# An antibody against the loops and strands of a plasmid stabilization protein

A glutamate projects from an acidic loop of the target, a bacterial plasmid stabilization protein, right beside strands bearing phenylalanine and isoleucine. Here we compare variants of an antibody variable fragment that spans both surfaces. Every structure is modelled, and every gain, loss or tie is a computed estimate rather than a measurement.

Target sequence: MITANFSSIPFIYIVSVLKSSIKYLSLLLLTDYRIFETDRFQKDLILIAKSGESKLYEKLKAYVYPQLKKHPHFGTNIKKLKNYTPPTWRYRIGSWRFFYEIDEQENIIFMIGAHHRSRAYR

Starting antibody: VH: QVQLVQSGAEVKKPGASVKVSCKASGYNFLSAKIHWVRQAPGQGLEWMGRILPLYDFTKYAPRLQDRVTMTRDTSTSTVYMELSSLRSEDTAVYYCARTDVVTNDGLDVWGQGTTVTVSS VL: DVVMTQSPLSLPVTLGQPASISCKSSQSLLNRGGNTQLNWFQQRPGQSPRRLIYKVSNRASGVPDRFSGSGSGTDFTLKISRVEAEDVGVYYCMQDLQAPGTFGQGTRLEIK

Residues are numbered sequentially along each chain, without a standard antibody scheme. That glutamate is target Glu106, and it forms salt bridges with heavy-chain Lys33 and Arg50. Each round makes one change to the current lead, which at first is the starting antibody.

## The first light-chain binding loop

Round 1 puts valine in place of light-chain Leu30, and the result is expected to be a weaker binder. The leucine has no consistent contact with the target, and the variant cannot be placed reliably, so contacts do not explain the loss. Leucine stays.

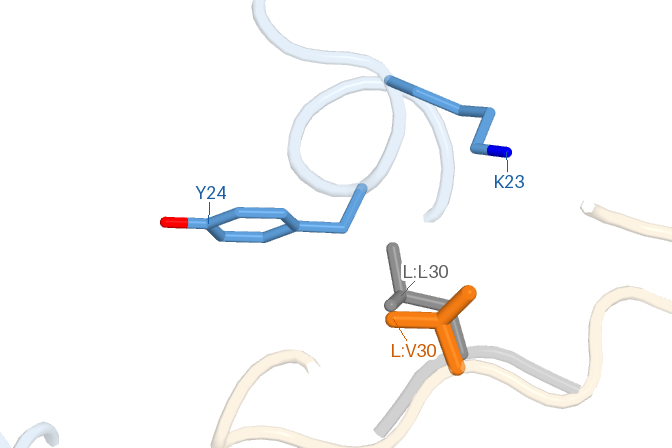
Valine in place of light-chain Leu30, overlaid on the earlier pose near target Lys23 and Tyr24, with the old side chain gray, the new one orange and target residues blue. In every panel, a dashed line is a polar contact in that particular model; a bond that most other predictions lack is treated as absent in the text.

Round 2, with asparagine in place of light-chain Arg32, is also expected to give a weaker binder. The arginine rests against target Leu30 and Tyr33 and hydrogen-bonds to Tyr33, Asn107 and the backbone of Thr31. The variant's position is uncertain, but asparagine is probably too short to span that network.

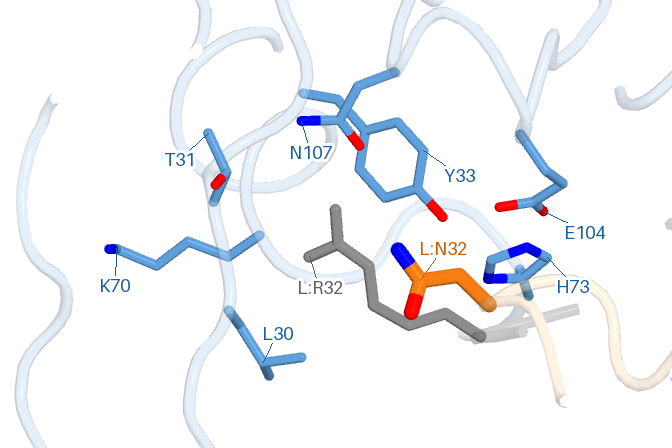
Asparagine in place of light-chain Arg32, overlaid on the earlier pose with target Leu30, Thr31, Tyr33 and Asn107.

## The heavy chain over the target's strands

Round 3 tries arginine in place of heavy-chain Tyr55, and a weaker binder is expected. The tyrosine lies against target Phe36 and Phe110. No dependable arrangement emerges for the variant, though a flexible, charged side chain plausibly suits these rings less well than another ring does.

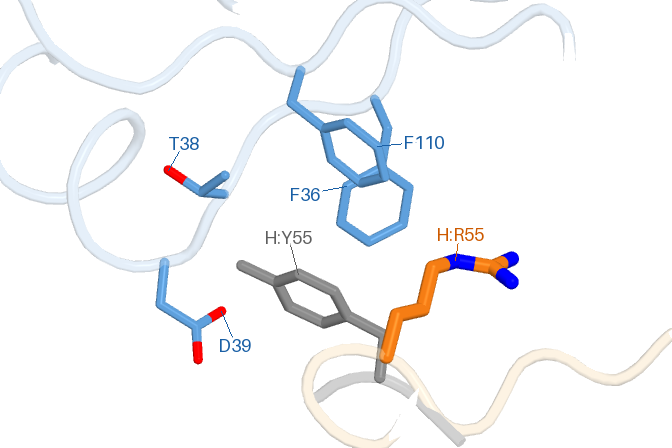
Arginine in place of heavy-chain Tyr55, overlaid on the earlier pose with target Phe36, Thr38 and Phe110.

With asparagine in place of heavy-chain Phe57, the round 4 variant is expected to be a weaker binder. The phenylalanine covers target Phe36 and Ile108, a greasy surface that a small polar amide would presumably match poorly. This variant's placement is again unresolved, and the starting antibody remains the current lead.

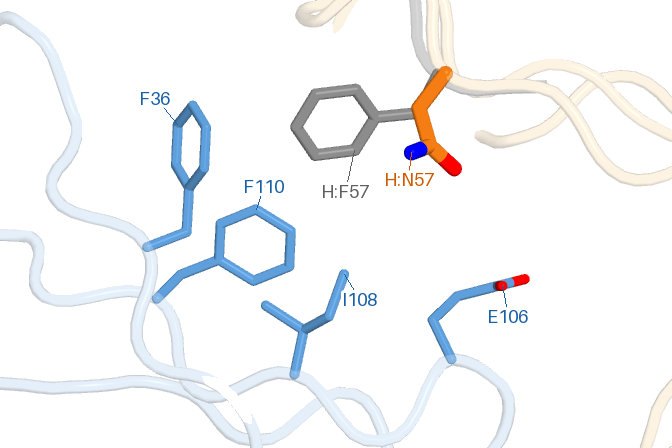
Asparagine in place of heavy-chain Phe57, overlaid on the earlier pose with target Phe36, Ile108 and Phe110.

Round 5 puts lysine in place of heavy-chain Leu54, which is expected to make a stronger binder. The leucine has no lasting partner, whereas the lysine forms a salt bridge with target Glu101.

The antibody also shifts. Heavy-chain Leu52 meets target Phe110, heavy-chain Tyr55 leaves target Phe36 and now touches and hydrogen-bonds to Glu101, and heavy-chain Val102 leaves target Thr85. The new charge pair and the altered fit may both contribute. This variant becomes the current lead.

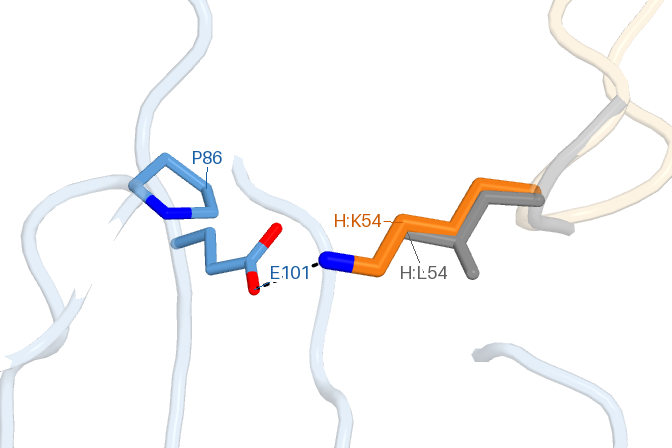
Lysine in place of heavy-chain Leu54 near target Pro86 and Glu101, with the earlier antibody overlaid on the new pose.

## The target's acidic loop

In round 6, asparagine in place of light-chain Gln37 is expected to leave binding about the same. The glutamine only grazes target Gln105, and the shorter asparagine makes no regular contact, so there seems little to lose. The change is not kept.

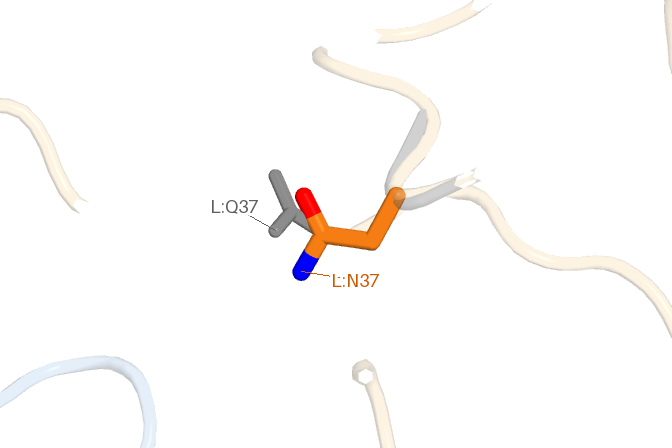
Asparagine in place of light-chain Gln37, with the earlier antibody overlaid on the new pose and no target residue close enough to draw.

Serine in place of light-chain Asp96, in round 7, is expected to give a comparable binder. In the current lead, this position hydrogen-bonds to target Gln105 through its own backbone, and serine does likewise. The negative charge therefore appears dispensable, but with no gain the aspartate stays.

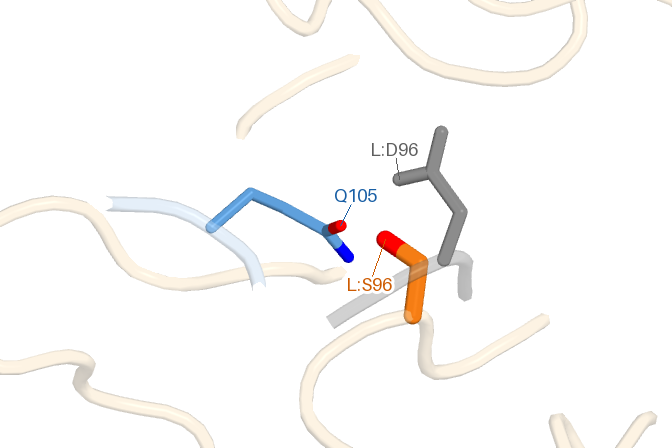
Serine in place of light-chain Asp96, beside target Gln105.

Round 8 tries lysine in place of light-chain Gly33, and the variant is expected to be a stronger binder. Glycine makes no sustained contact, while lysine reaches over to lie against target Glu104. The added contact probably helps, as may the opposite charges, although this model shows no salt bridge between them. The lysine joins the current lead.

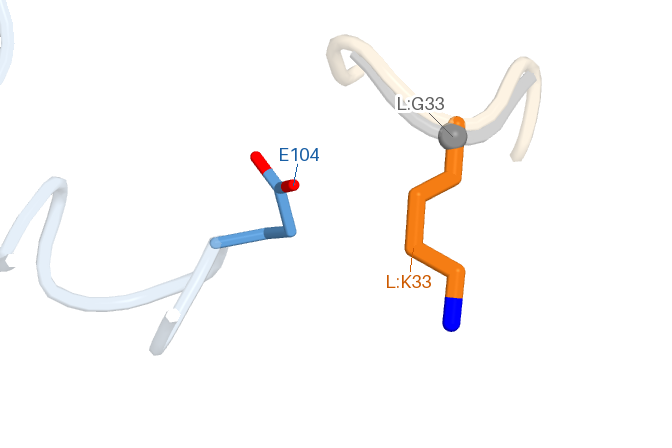
Lysine in place of light-chain Gly33 near target Glu104, with the earlier antibody overlaid on the new pose.

Round 9 puts arginine in place of heavy-chain Lys33, and the expectation is a weaker binder. Both side chains form salt bridges with target Asp103 and Glu106 and hydrogen-bond to Gln105, but only lysine also nestles against Glu106. Shape seems to matter as well as charge, and lysine is retained.

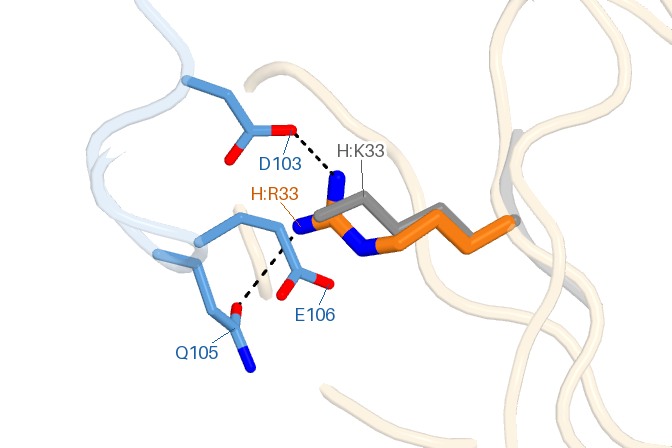
Arginine in place of heavy-chain Lys33, facing target Asp103, Gln105 and Glu106.

## The acidic loop's surroundings

Round 10 returns to asparagine in place of light-chain Arg32, now with both added lysines present, and again it is expected to be a weaker binder. The arginine's network around target Thr31, Tyr33 and Asn107 shrinks to a faint brush with Asn107.

Light-chain Lys33 picks up a hydrogen bond to target Tyr33 and a salt bridge with Glu104, apparently too little to compensate. Meanwhile, heavy-chain Lys33 loses its hydrogen bond to target Gln105, and heavy-chain Phe57 parts from target Glu106. Arginine stays.

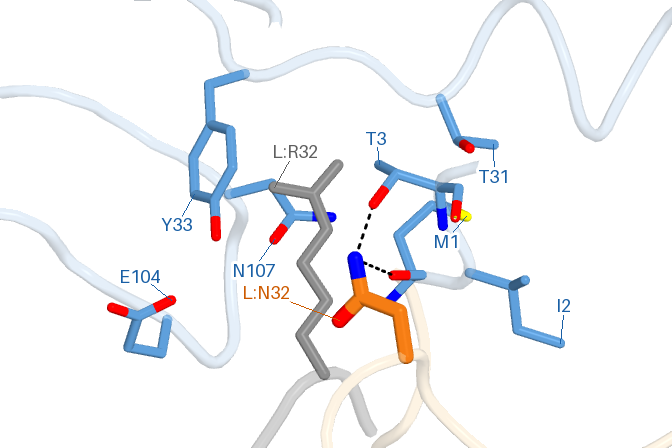
Asparagine in place of light-chain Arg32, among target Thr31, Tyr33, Glu104 and Asn107.

With tyrosine in place of light-chain Gln98, round 11 is expected to yield neither a stronger nor a weaker binder. Neither residue engages the target consistently, so the ring seems to have nothing to work with. The current lead is unchanged.

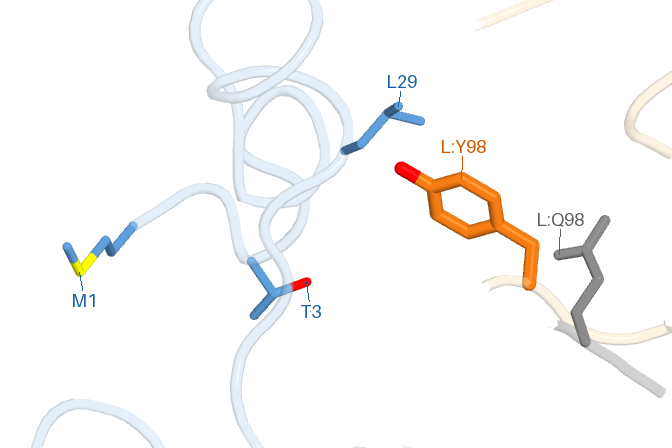
Tyrosine in place of light-chain Gln98, shown with target Met1, Thr3 and Leu29.

Round 12 puts valine in place of heavy-chain Tyr55, and this is expected to be a far weaker binder. The tyrosine now spans target Thr38, Glu101, Phe110 and Ile112 and hydrogen-bonds to Glu101. Valine keeps Thr38 and Phe110 and adds Phe36, but loses Glu101 and Ile112.

Its neighbours adjust: heavy-chain Lys54 settles against target Thr38 and Phe110, while heavy-chain Phe57 trades target Glu106 and Phe110 for Arg34. The tyrosine's reach and polar tip look hard to replace, and it is kept.

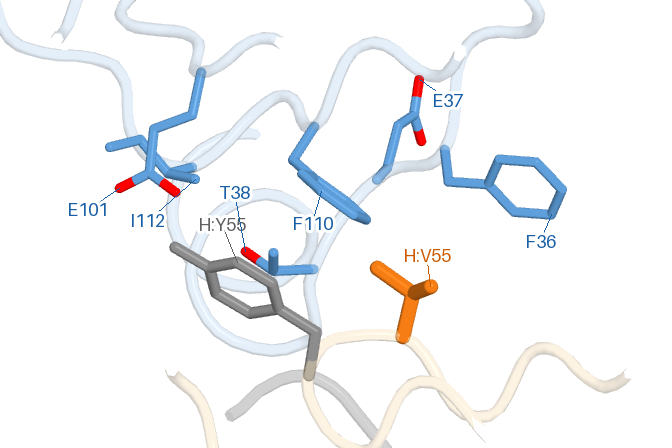
Valine in place of heavy-chain Tyr55, with target Phe36, Thr38, Glu101, Phe110 and Ile112.

Asparagine in place of light-chain Asp96, in round 13, is expected to produce a weaker binder. The backbone hydrogen bond to target Gln105 survives. However, heavy-chain Lys33 loses its own bond to Gln105, and neither it nor heavy-chain Phe57 still fits snugly against target Glu106. Since serine is tolerated here, lost charge alone is an unlikely cause, and the amide may instead unsettle nearby contacts. The change is dropped.

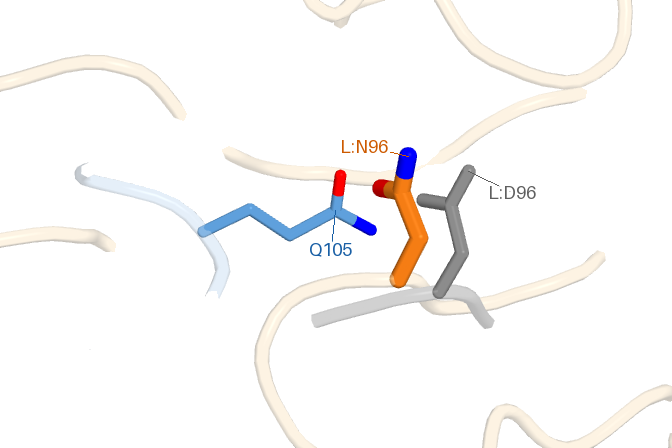
Asparagine in place of light-chain Asp96, beside target Gln105.

Round 14 tries leucine in place of light-chain Arg32, and a much weaker binder is expected. Leucine cannot supply the arginine's hydrogen bonds and finds no stable contact of its own. The antibody shifts, and heavy-chain Lys33 loses its close fit against target Glu106. Together with asparagine, this suggests that the position needs both length and hydrogen-bond donors. Arginine remains.

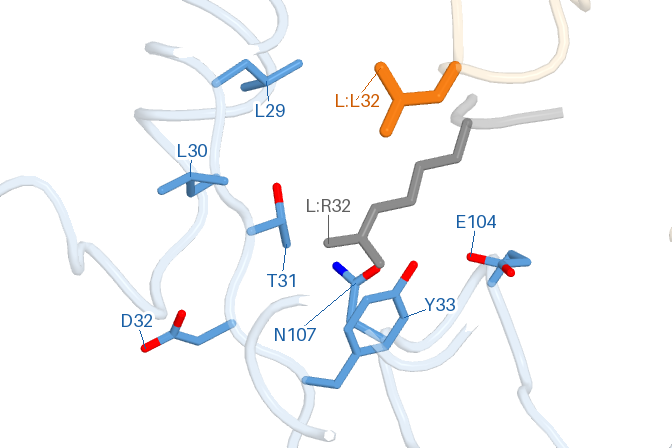
Leucine in place of light-chain Arg32, with target Leu30, Thr31, Tyr33 and Asn107.

## Around target Phe110

Round 15 puts tyrosine in place of heavy-chain Leu52, giving what is expected to be a stronger binder. Both residues sit against target Phe110, though an aromatic ring may fit it better. Elsewhere, heavy-chain Asn104 gains a hydrogen bond to target Gln105 as the light-chain Asp96 backbone loses its own, and light-chain Arg32 leaves target Leu30. The benefit cannot be assigned to any single contact. The tyrosine is carried forward.

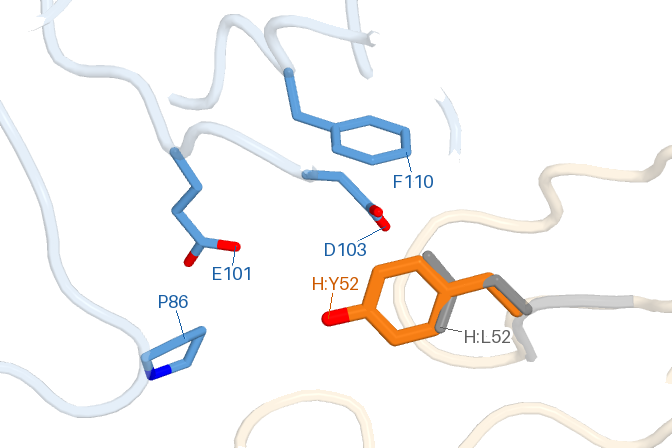
Tyrosine in place of heavy-chain Leu52, near target Pro86, Glu101, Asp103 and Phe110.

In round 16, valine in place of heavy-chain Phe57 is expected to make a far weaker binder. Phenylalanine stretches across target Phe36, Glu106, Ile108 and Phe110, while valine reaches only Phe36 and Phe110. Heavy-chain Lys33 also loses its packing against target Glu106.

The light-chain Asp96 backbone regains its bond to target Gln105, and heavy-chain Lys59 no longer sits near the like-charged target Arg34, but these apparently fall short. Hydrophobicity without reach seems insufficient, and phenylalanine stays.

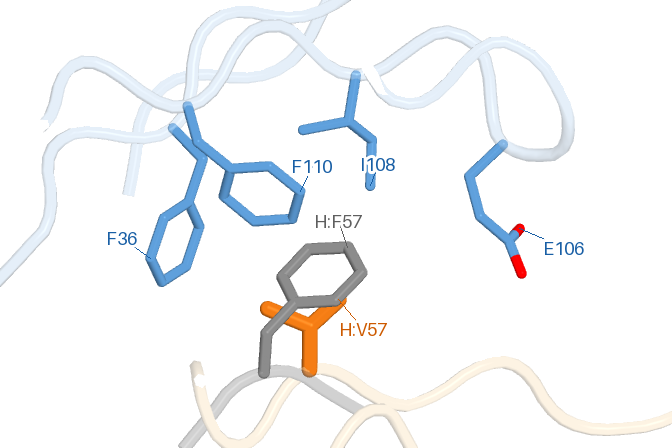
Valine in place of heavy-chain Phe57, with target Phe36, Glu106, Ile108 and Phe110.

## The whole interface

The best design overall comes from round 15. It carries tyrosine in place of heavy-chain Leu52, lysine in place of heavy-chain Leu54 and lysine in place of light-chain Gly33. It is expected to be a far stronger binder than the starting antibody, and its interface is modelled with confidence.

Final antibody: VH: QVQLVQSGAEVKKPGASVKVSCKASGYNFLSAKIHWVRQAPGQGLEWMGRIYPKYDFTKYAPRLQDRVTMTRDTSTSTVYMELSSLRSEDTAVYYCARTDVVTNDGLDVWGQGTTVTVSS VL: DVVMTQSPLSLPVTLGQPASISCKSSQSLLNRKGNTQLNWFQQRPGQSPRRLIYKVSNRASGVPDRFSGSGSGTDFTLKISRVEAEDVGVYYCMQDLQAPGTFGQGTRLEIK

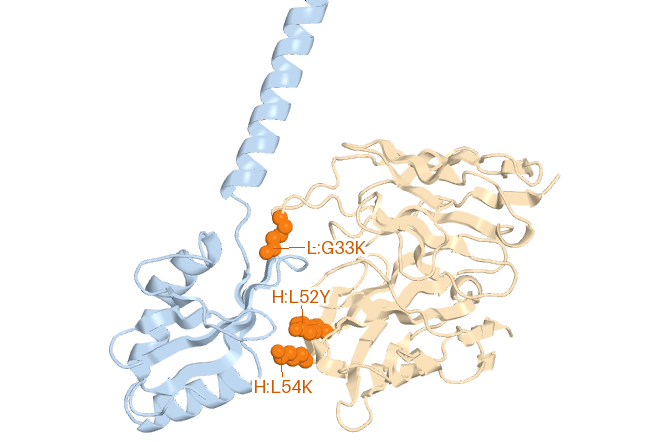
The whole final complex, with the target pale blue, the antibody pale orange and the side chains that differ from the start as orange spheres.

On the target's strands, the predictions favor large aromatic side chains. Heavy-chain Tyr52, Tyr55 and Phe57 gather around target Phe110, with Tyr55 extending to target Glu101 and Ile112, and Phe57 to target Phe36 and Ile108.

Opposite the acidic residues, they favor well-fitted positive side chains: heavy-chain Lys54 at target Glu101, heavy-chain Lys33 at target Asp103 and Glu106, and light-chain Lys33 at target Glu104. Heavy-chain Arg50 also pairs with target Glu106, though no round tests it. Target Thr31, Tyr33 and Asn107 call for a long hydrogen-bond donor, supplied by light-chain Arg32.

The predictions argue against small or charged replacements for heavy-chain Tyr55, small ones for heavy-chain Phe57, and shortening light-chain Arg32. Even conservative swaps deserve caution: arginine in place of heavy-chain Lys33, valine in place of light-chain Leu30 and asparagine in place of light-chain Asp96 are each expected to give a weaker binder.